# Designing a minibinder against a plasmid stabilization protein

Target, plasmid stabilization protein: MPQVIVTEDAAQGLERCRQFLAAKAPEAAKRAGQAIERQFLLLETAPDIGRPFPEMPELRELVIAFGDSGYVALYHHEPTADAVYVLAFRHQKEAGN

Starting binder: SIRRIIIRRGGEEFEIEGEHSIEEILEALREVLERIEKSDESAEEKLDMFEDIKDIMIRALGDEYADEIERLVDEIKKRV

A model of the two together, with the target as the first chain:
Amino acid sequence: MPQVIVTEDAAQGLERCRQFLAAKAPEAAKRAGQAIERQFLLLETAPDIGRPFPEMPELRELVIAFGDSGYVALYHHEPTADAVYVLAFRHQKEAGN
Amino acid sequence: SIRRIIIRRGGEEFEIEGEHSIEEILEALREVLERIEKSDESAEEKLDMFEDIKDIMIRALGDEYADEIERLVDEIKKRV
Repeated sequence: MPQVIVTEDAAQGLERCRQFLAAKAPEAAKRAGQAIERQFLLLETAPDIGRPFPEMPELRELVIAFGDSGYVALYHHEPTADAVYVLAFRHQKEAGN
Repeated sequence: SIRRIIIRRGGEEFEIEGEHSIEEILEALREVLERIEKSDESAEEKLDMFEDIKDIMIRALGDEYADEIERLVDEIKKRV
């Protein structure tokens, strides 16, 4: 099974999302973190589950629903390295970040 | 065995370790299927995506879980 590797840019996105939610709803931030972790587990198990990203079809998107909002993980499955690289992570209403 | 997510931050690597169970994987699958079911896609597109996801999951988890994956997918398909 491939290893999920969250890159620097994606890790910054994750922390930004966590901080934003935790500032207003700490218990929701905990539940969101658990939901994100479950989806990264699914990504480790079935790396092809995400939709091909239209601009760069070698990349995939995984949309993670949470409450009445959600998150987007942009990732690349590299079979030769037995790895999935999470390249970006953002809240759905963020403009291209 | 124990699965790990590697997080790269500030030139360092951090590991998040945890036990992974089939129940957690199937719950994550349910979340994906429900997101698609509630989306604005047409019924035909949703059903096509469900079939693709079923095939991916059966290939990933193996035949011993095929019936459980199929039951979960069929449960969500009824809502479309």

All structures, and every gain, loss or tie in binding, were computed rather than measured.

## Helix 1 and the start of strand 1

Round 1. The V32N variant was set against the starting design, and its predicted binding was superior. On binder helix 1, valine had only grazed target Q39 and L42, whereas asparagine packed against L42. A closer fit may have helped, though this contact does not explain why a polar side chain was preferred. The variant became the reference, the best design so far and the base for further replacements.

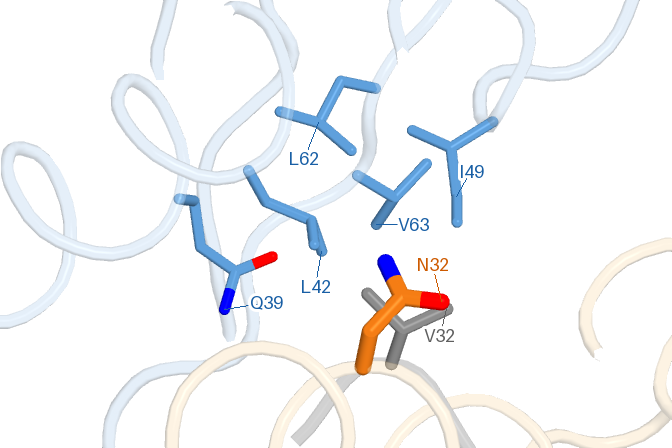
V32N near target Q39, L42 and V63, with the old side chain gray, the new one orange and target residues blue. Each close-up shows one of several predicted models, with close polar atoms joined by dashes; the text follows the consensus of the predictions, so the two can differ.

Round 2. Carrying R3F, the design was probably a stronger binder than the reference. The strand 1 arginine had touched target M1 and formed a salt bridge with target E44. Phenylalanine traded these for packing on target L41, while binder I6 lost contact with target Q3. Covering a nonpolar patch apparently outweighed the charge pair, and R3F was kept.

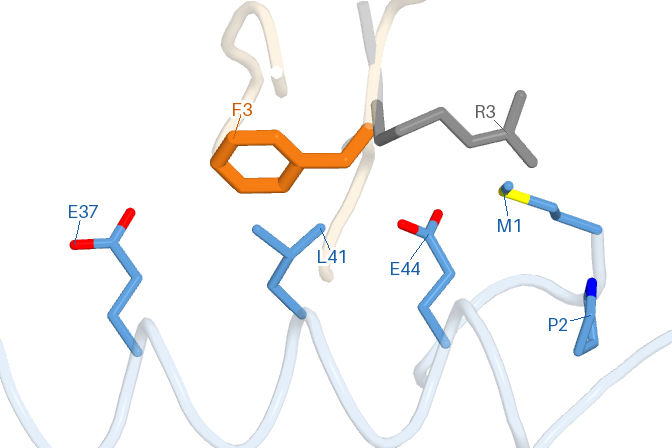
R3F among target M1, E37, L41 and E44.

## The helical face and the end of strand 1

Round 3. A60Y was expected to leave affinity intact. On helix 2, alanine had rested on target T45 and A46. Tyrosine also reached target P47 and hydrogen-bonded to target D48, which gained a salt bridge with binder R59. The added contacts brought no clear benefit, perhaps because polar groups must shed water to pair. A60 stayed.

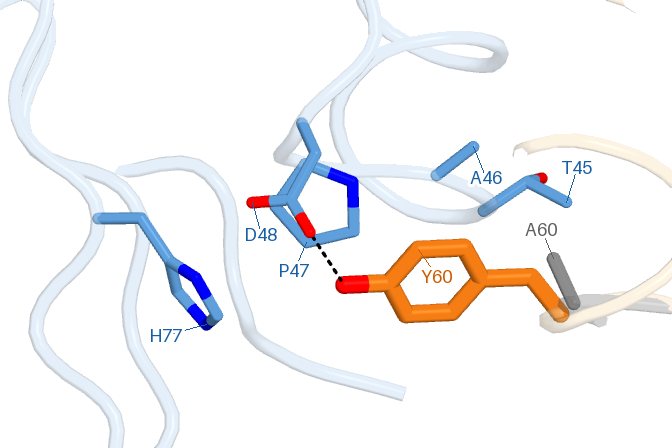
A60Y beside target T45, A46, P47 and D48.

Round 4. Engineered into the reference, R35A preserved modelled binding. The helix 1 arginine had lain against target V63 and A65 and hydrogen-bonded to the V63 backbone. Alanine touched both residues and target I64, while binder N32 took up a bond to that backbone, possibly compensating for the missing arginine. The replacement was not adopted.

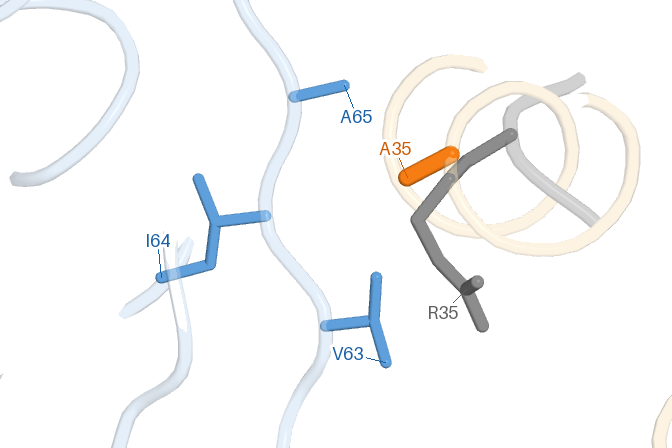
R35A next to target V63, I64 and A65.

Round 5. With I25V, the binder likely ranked alongside the reference. Both side chains at this helix 1 position met target L41 and T45, and binder I6 regained its contact with target Q3. The extra carbon of isoleucine seemed dispensable, but the reference was left unchanged.

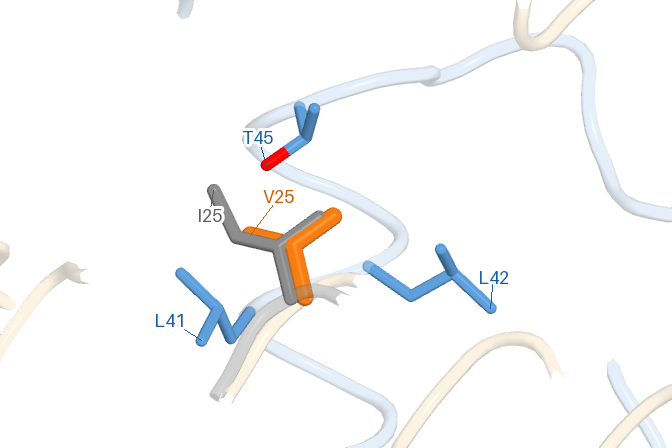
I25V with target L41, L42 and T45.

Round 6. The R9K/E31M/I56A variant was compared with the reference, and its computed binding was far inferior. Binder R9 on strand 1 had touched target A11, and binder I56 on helix 2 had covered target D48 and I49. On helix 1, binder E31 had formed a salt bridge with target R38 and a hydrogen bond with target Q39. The variant could not be placed reliably, so its contacts were unknown. Losing the charge pair and the nonpolar bulk may have hurt, but no single replacement could be blamed. All were discarded.

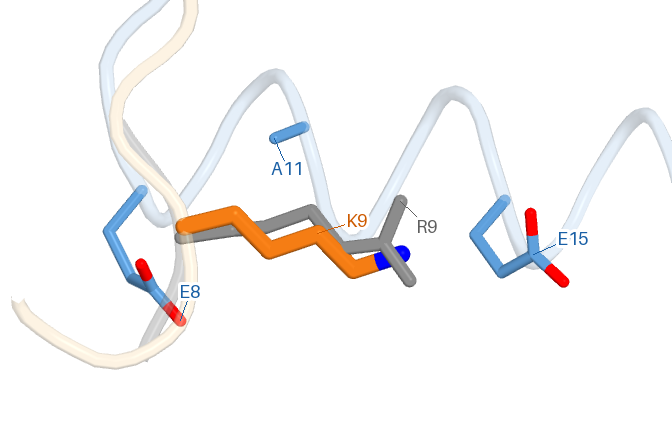
R9K near target E8, A11 and E15.

Round 7. Carrying I25Y, the design was probably a much weaker binder than the reference. Tyrosine retained the isoleucine's contacts with target L41 and T45 and added a hydrogen bond to target E44, so the contacts alone did not explain the drop. Since valine had been tolerated, the ring may simply have been too large. I25 was retained.

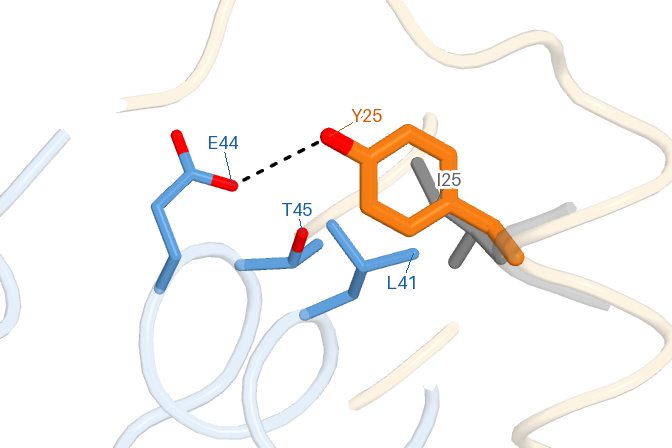
I25Y against target L41, E44 and T45.

Round 8. R9Q was expected to leave affinity about where it was. Glutamine touched target A11 just as arginine had, suggesting that a positive charge was not essential at this end of the strand. The reference kept R9.

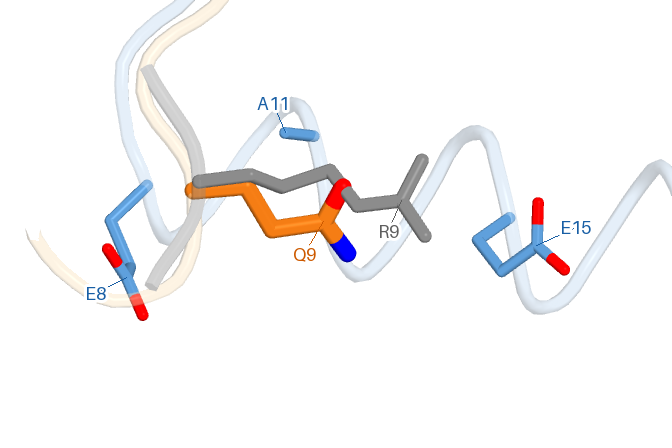
R9Q alongside target E8, A11 and E15.

Round 9. Built into the reference, L61Y loosened predicted binding. On helix 2, tyrosine kept the leucine's packing on target T45 and added a hydrogen bond to it. Elsewhere, binder F3, E27 and I56 gained contacts with target E37, R38 and A46, respectively, but binder N32 lost target L42. The larger ring may have disturbed the seating of the helices. It was dropped.

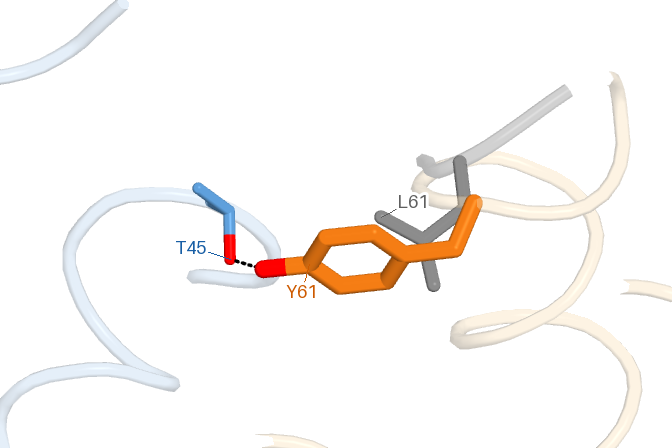
L61Y beside target T45.

## Around target residues 37 to 44

Round 10. With G18R, the binder likely ranked above the reference. Glycine on strand 2 had made no lasting contact with the target. Arginine reached target E37 and formed a salt bridge, and binder F3 gained packing on target F40. The complementary charge plausibly helped, and replacing a flexible glycine may also have steadied the strand. G18R was carried forward.

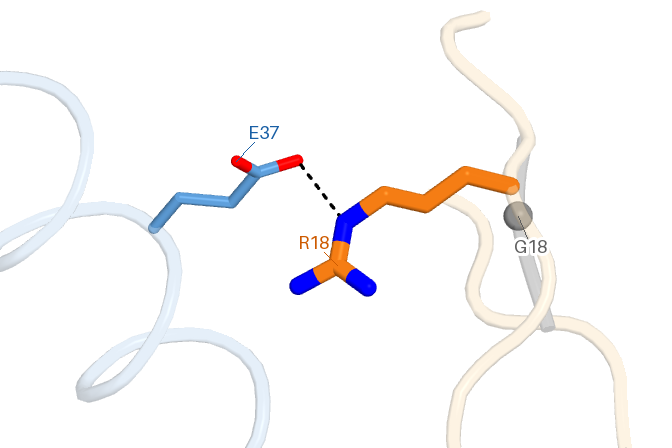
G18R with target E37.

Round 11. The I5L/E27Q/A28G variant was set against the reference, and its modelled binding was superior. On strand 1, isoleucine had touched target F40, whereas leucine spanned target V4, V6 and F40. On helix 1, glutamine settled against target R38, which the glutamate had only brushed. Glycine gave up the alanine's packing on target R38 and L42 but kept the backbone hydrogen bond to target Q39.

Binder R4 also gained a backbone hydrogen bond to target E44, and binder E24 came against target R38 and L41. Fuller nonpolar packing and a closer helix were both possible causes, but the replacements were not tested separately. All three entered the reference.

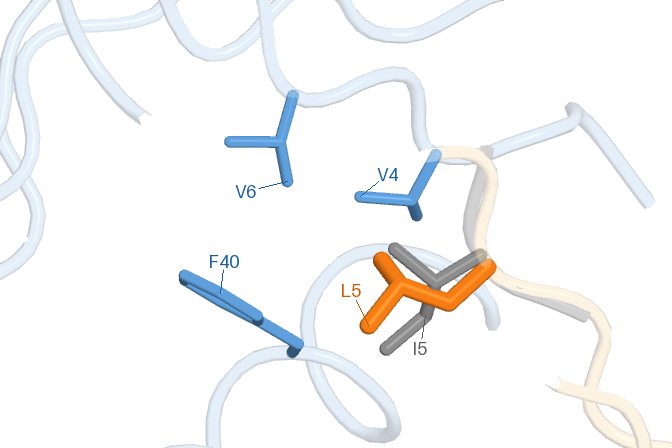
I5L among target V4, V6 and F40.

Round 12. Carrying F3R, the design was probably a far weaker binder than the reference. Phenylalanine had lain across target E37, F40, L41 and E44, while the restored arginine touched only target M1 and E44. Binder L5 lost target F40, binder I56 lost target I49, and the backbone bond from binder R4 disappeared. New hydrogen bonds from binder R9 and R35 evidently did not compensate. As in round 2, the ring appeared to suit this patch better, and F3 stayed.

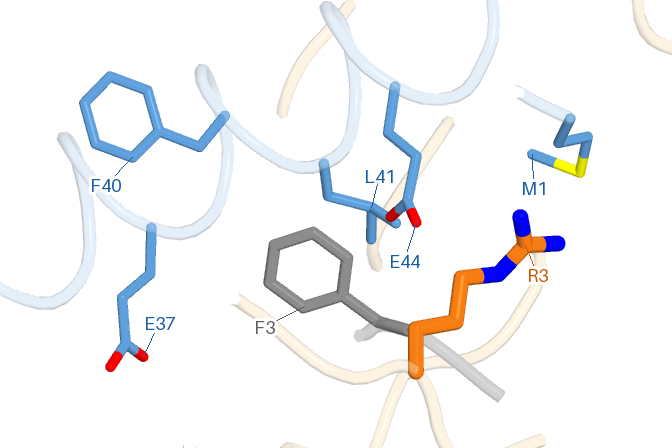
F3R with target M1, E37, F40, L41 and E44.

Round 13. E24D was expected to leave affinity essentially unchanged. The shorter acid on helix 1 only skimmed target R38 and L41, where glutamate had packed, and binder R4 lost its bond to target E44. Either these contacts mattered little, or gains by binder F3 on target V4 and binder R35 on target V63 offset them. E24 was retained.

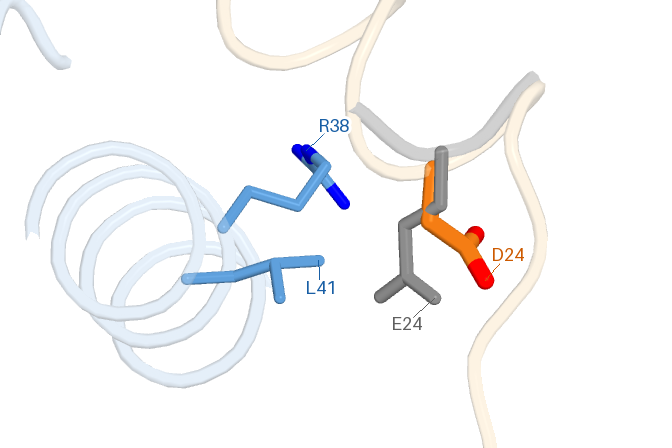
E24D near target R38 and L41.

## The paired strands and the patch at target V63

Round 14. Introduced into the reference, R8L preserved computed binding. Leucine lay over target I5 and T7 as the strand 1 arginine had. The backbone pairing with target V6 held, while that with target E8 lapsed at no evident cost. The replacement was not kept.

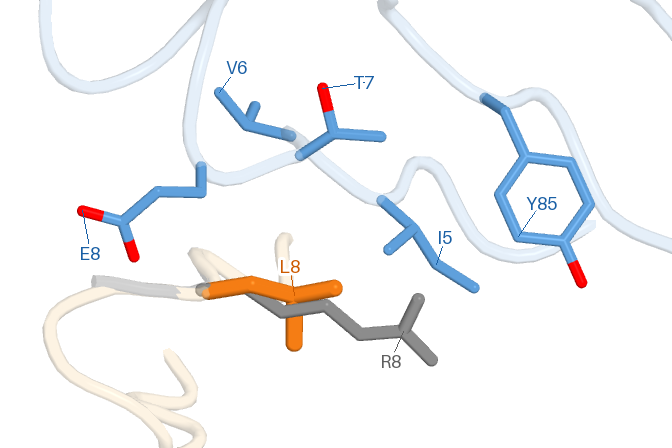
R8L beside target I5, V6, T7 and E8.

Round 15. With R8M, the binder likely ranked level with the reference. Methionine kept and lost the same contacts as leucine, and binder R9 picked up target A11. Both results suggested that the arginine's aliphatic stem mattered more than its charge. R8 remained.

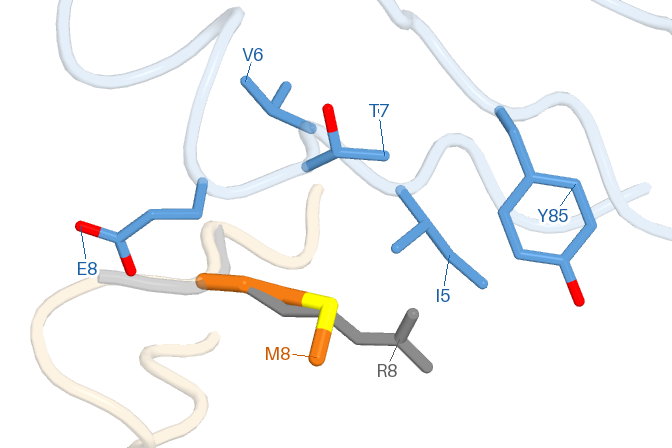
R8M beside target I5, V6, T7 and E8.

Round 16. The I2S variant was compared with the reference, and its predicted binding was indistinguishable. At the start of strand 1, both side chains scarcely reached target E44, so there was probably little to lose or gain. The reference stood.

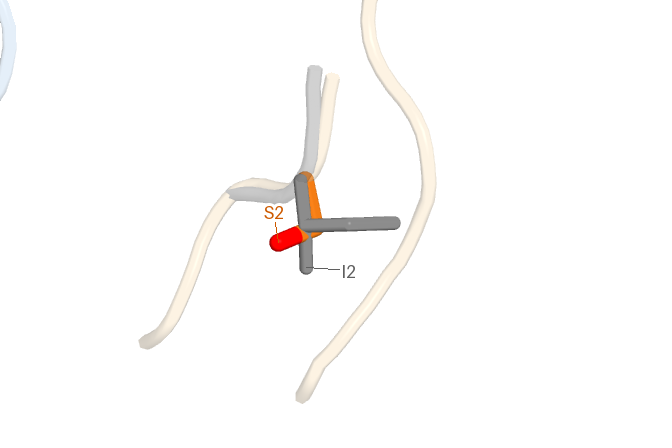
I2S, with no target residue near enough to be drawn.

Round 17. Carrying L5E, the design was probably a much weaker binder than the reference. Leucine had nestled among target V4, V6 and F40, but glutamate found no stable contact. The binder shifted: its F3 left target F40, L41 and E44, and its I2 moved onto target G33, I36 and E37. The cost of burying a charge among nonpolar residues likely drove the move. L5E was discarded.

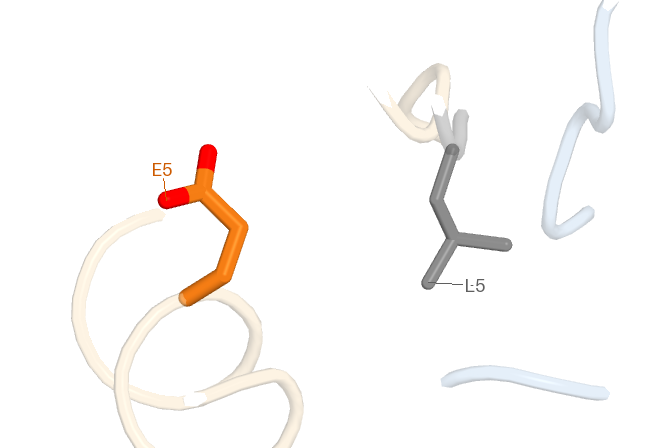
L5E, with the old binder laid onto the new pose and no target residue close enough to show.

Round 18. R35L was expected to lower affinity. Arginine had touched target V63 and A65, and leucine added target I64. Alanine had made those same contacts without penalty on an earlier reference, so they did not explain the loss. The branched side chain may have fitted less well than a small or flexible one. R35 stayed.

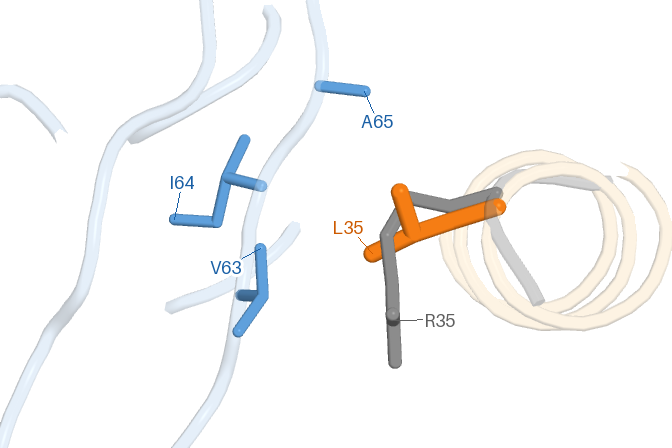
R35L next to target V63, I64 and A65.

## The whole interface

The best design was the reference established in round 11. It carried R3F/I5L/G18R/E27Q/A28G/V32N and was predicted to bind far better than the start, with a confidently modelled interface.

Final binder: SIFRLIIRRGGEEFEIEREHSIEEILQGLRENLERIEKSDESAEEKLDMFEDIKDIMIRALGDEYADEIERLVDEIKKRV

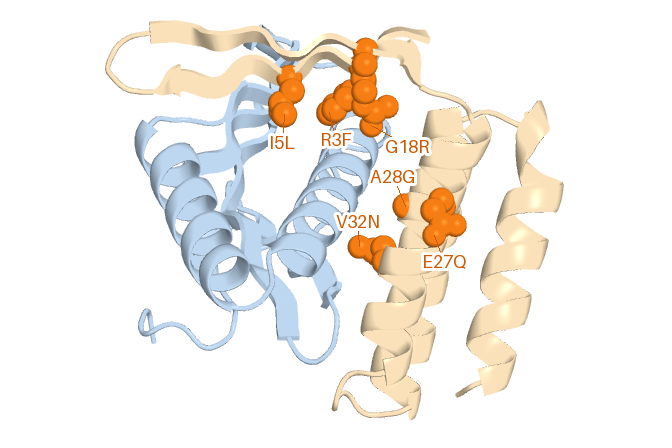
The final complex, with the target pale blue, the binder pale orange and side chains that differ from the start as orange spheres.

The predictions favored a binder whose I6 and R8 paired through the backbone with target V4, V6 and E8, supported by nonpolar side chains on the same strand. The clearest preferences were an aromatic ring at binder position 3, over target F40 and L41, and an aliphatic residue at position 5, against target V4, V6 and F40. They also favored arginine at binder position 18, opposite target E37, and asparagine at position 32, beside target L42.

On the helical face, the predictions favored modest aliphatic side chains at binder positions 25 and 61, around target T45. Binder E31, paired with target R38, and binder I56, on target D48 and I49, seemed worth keeping, although neither was tested alone. Binder positions 2, 8, 9, 24 and 60 tolerated the single replacements tried. The choices to avoid were arginine at binder position 3, glutamate at 5, tyrosine at 25 or 61, leucine at 35, and the R9K/E31M/I56A combination. None of the tyrosines improved predicted binding, even though each added a hydrogen bond.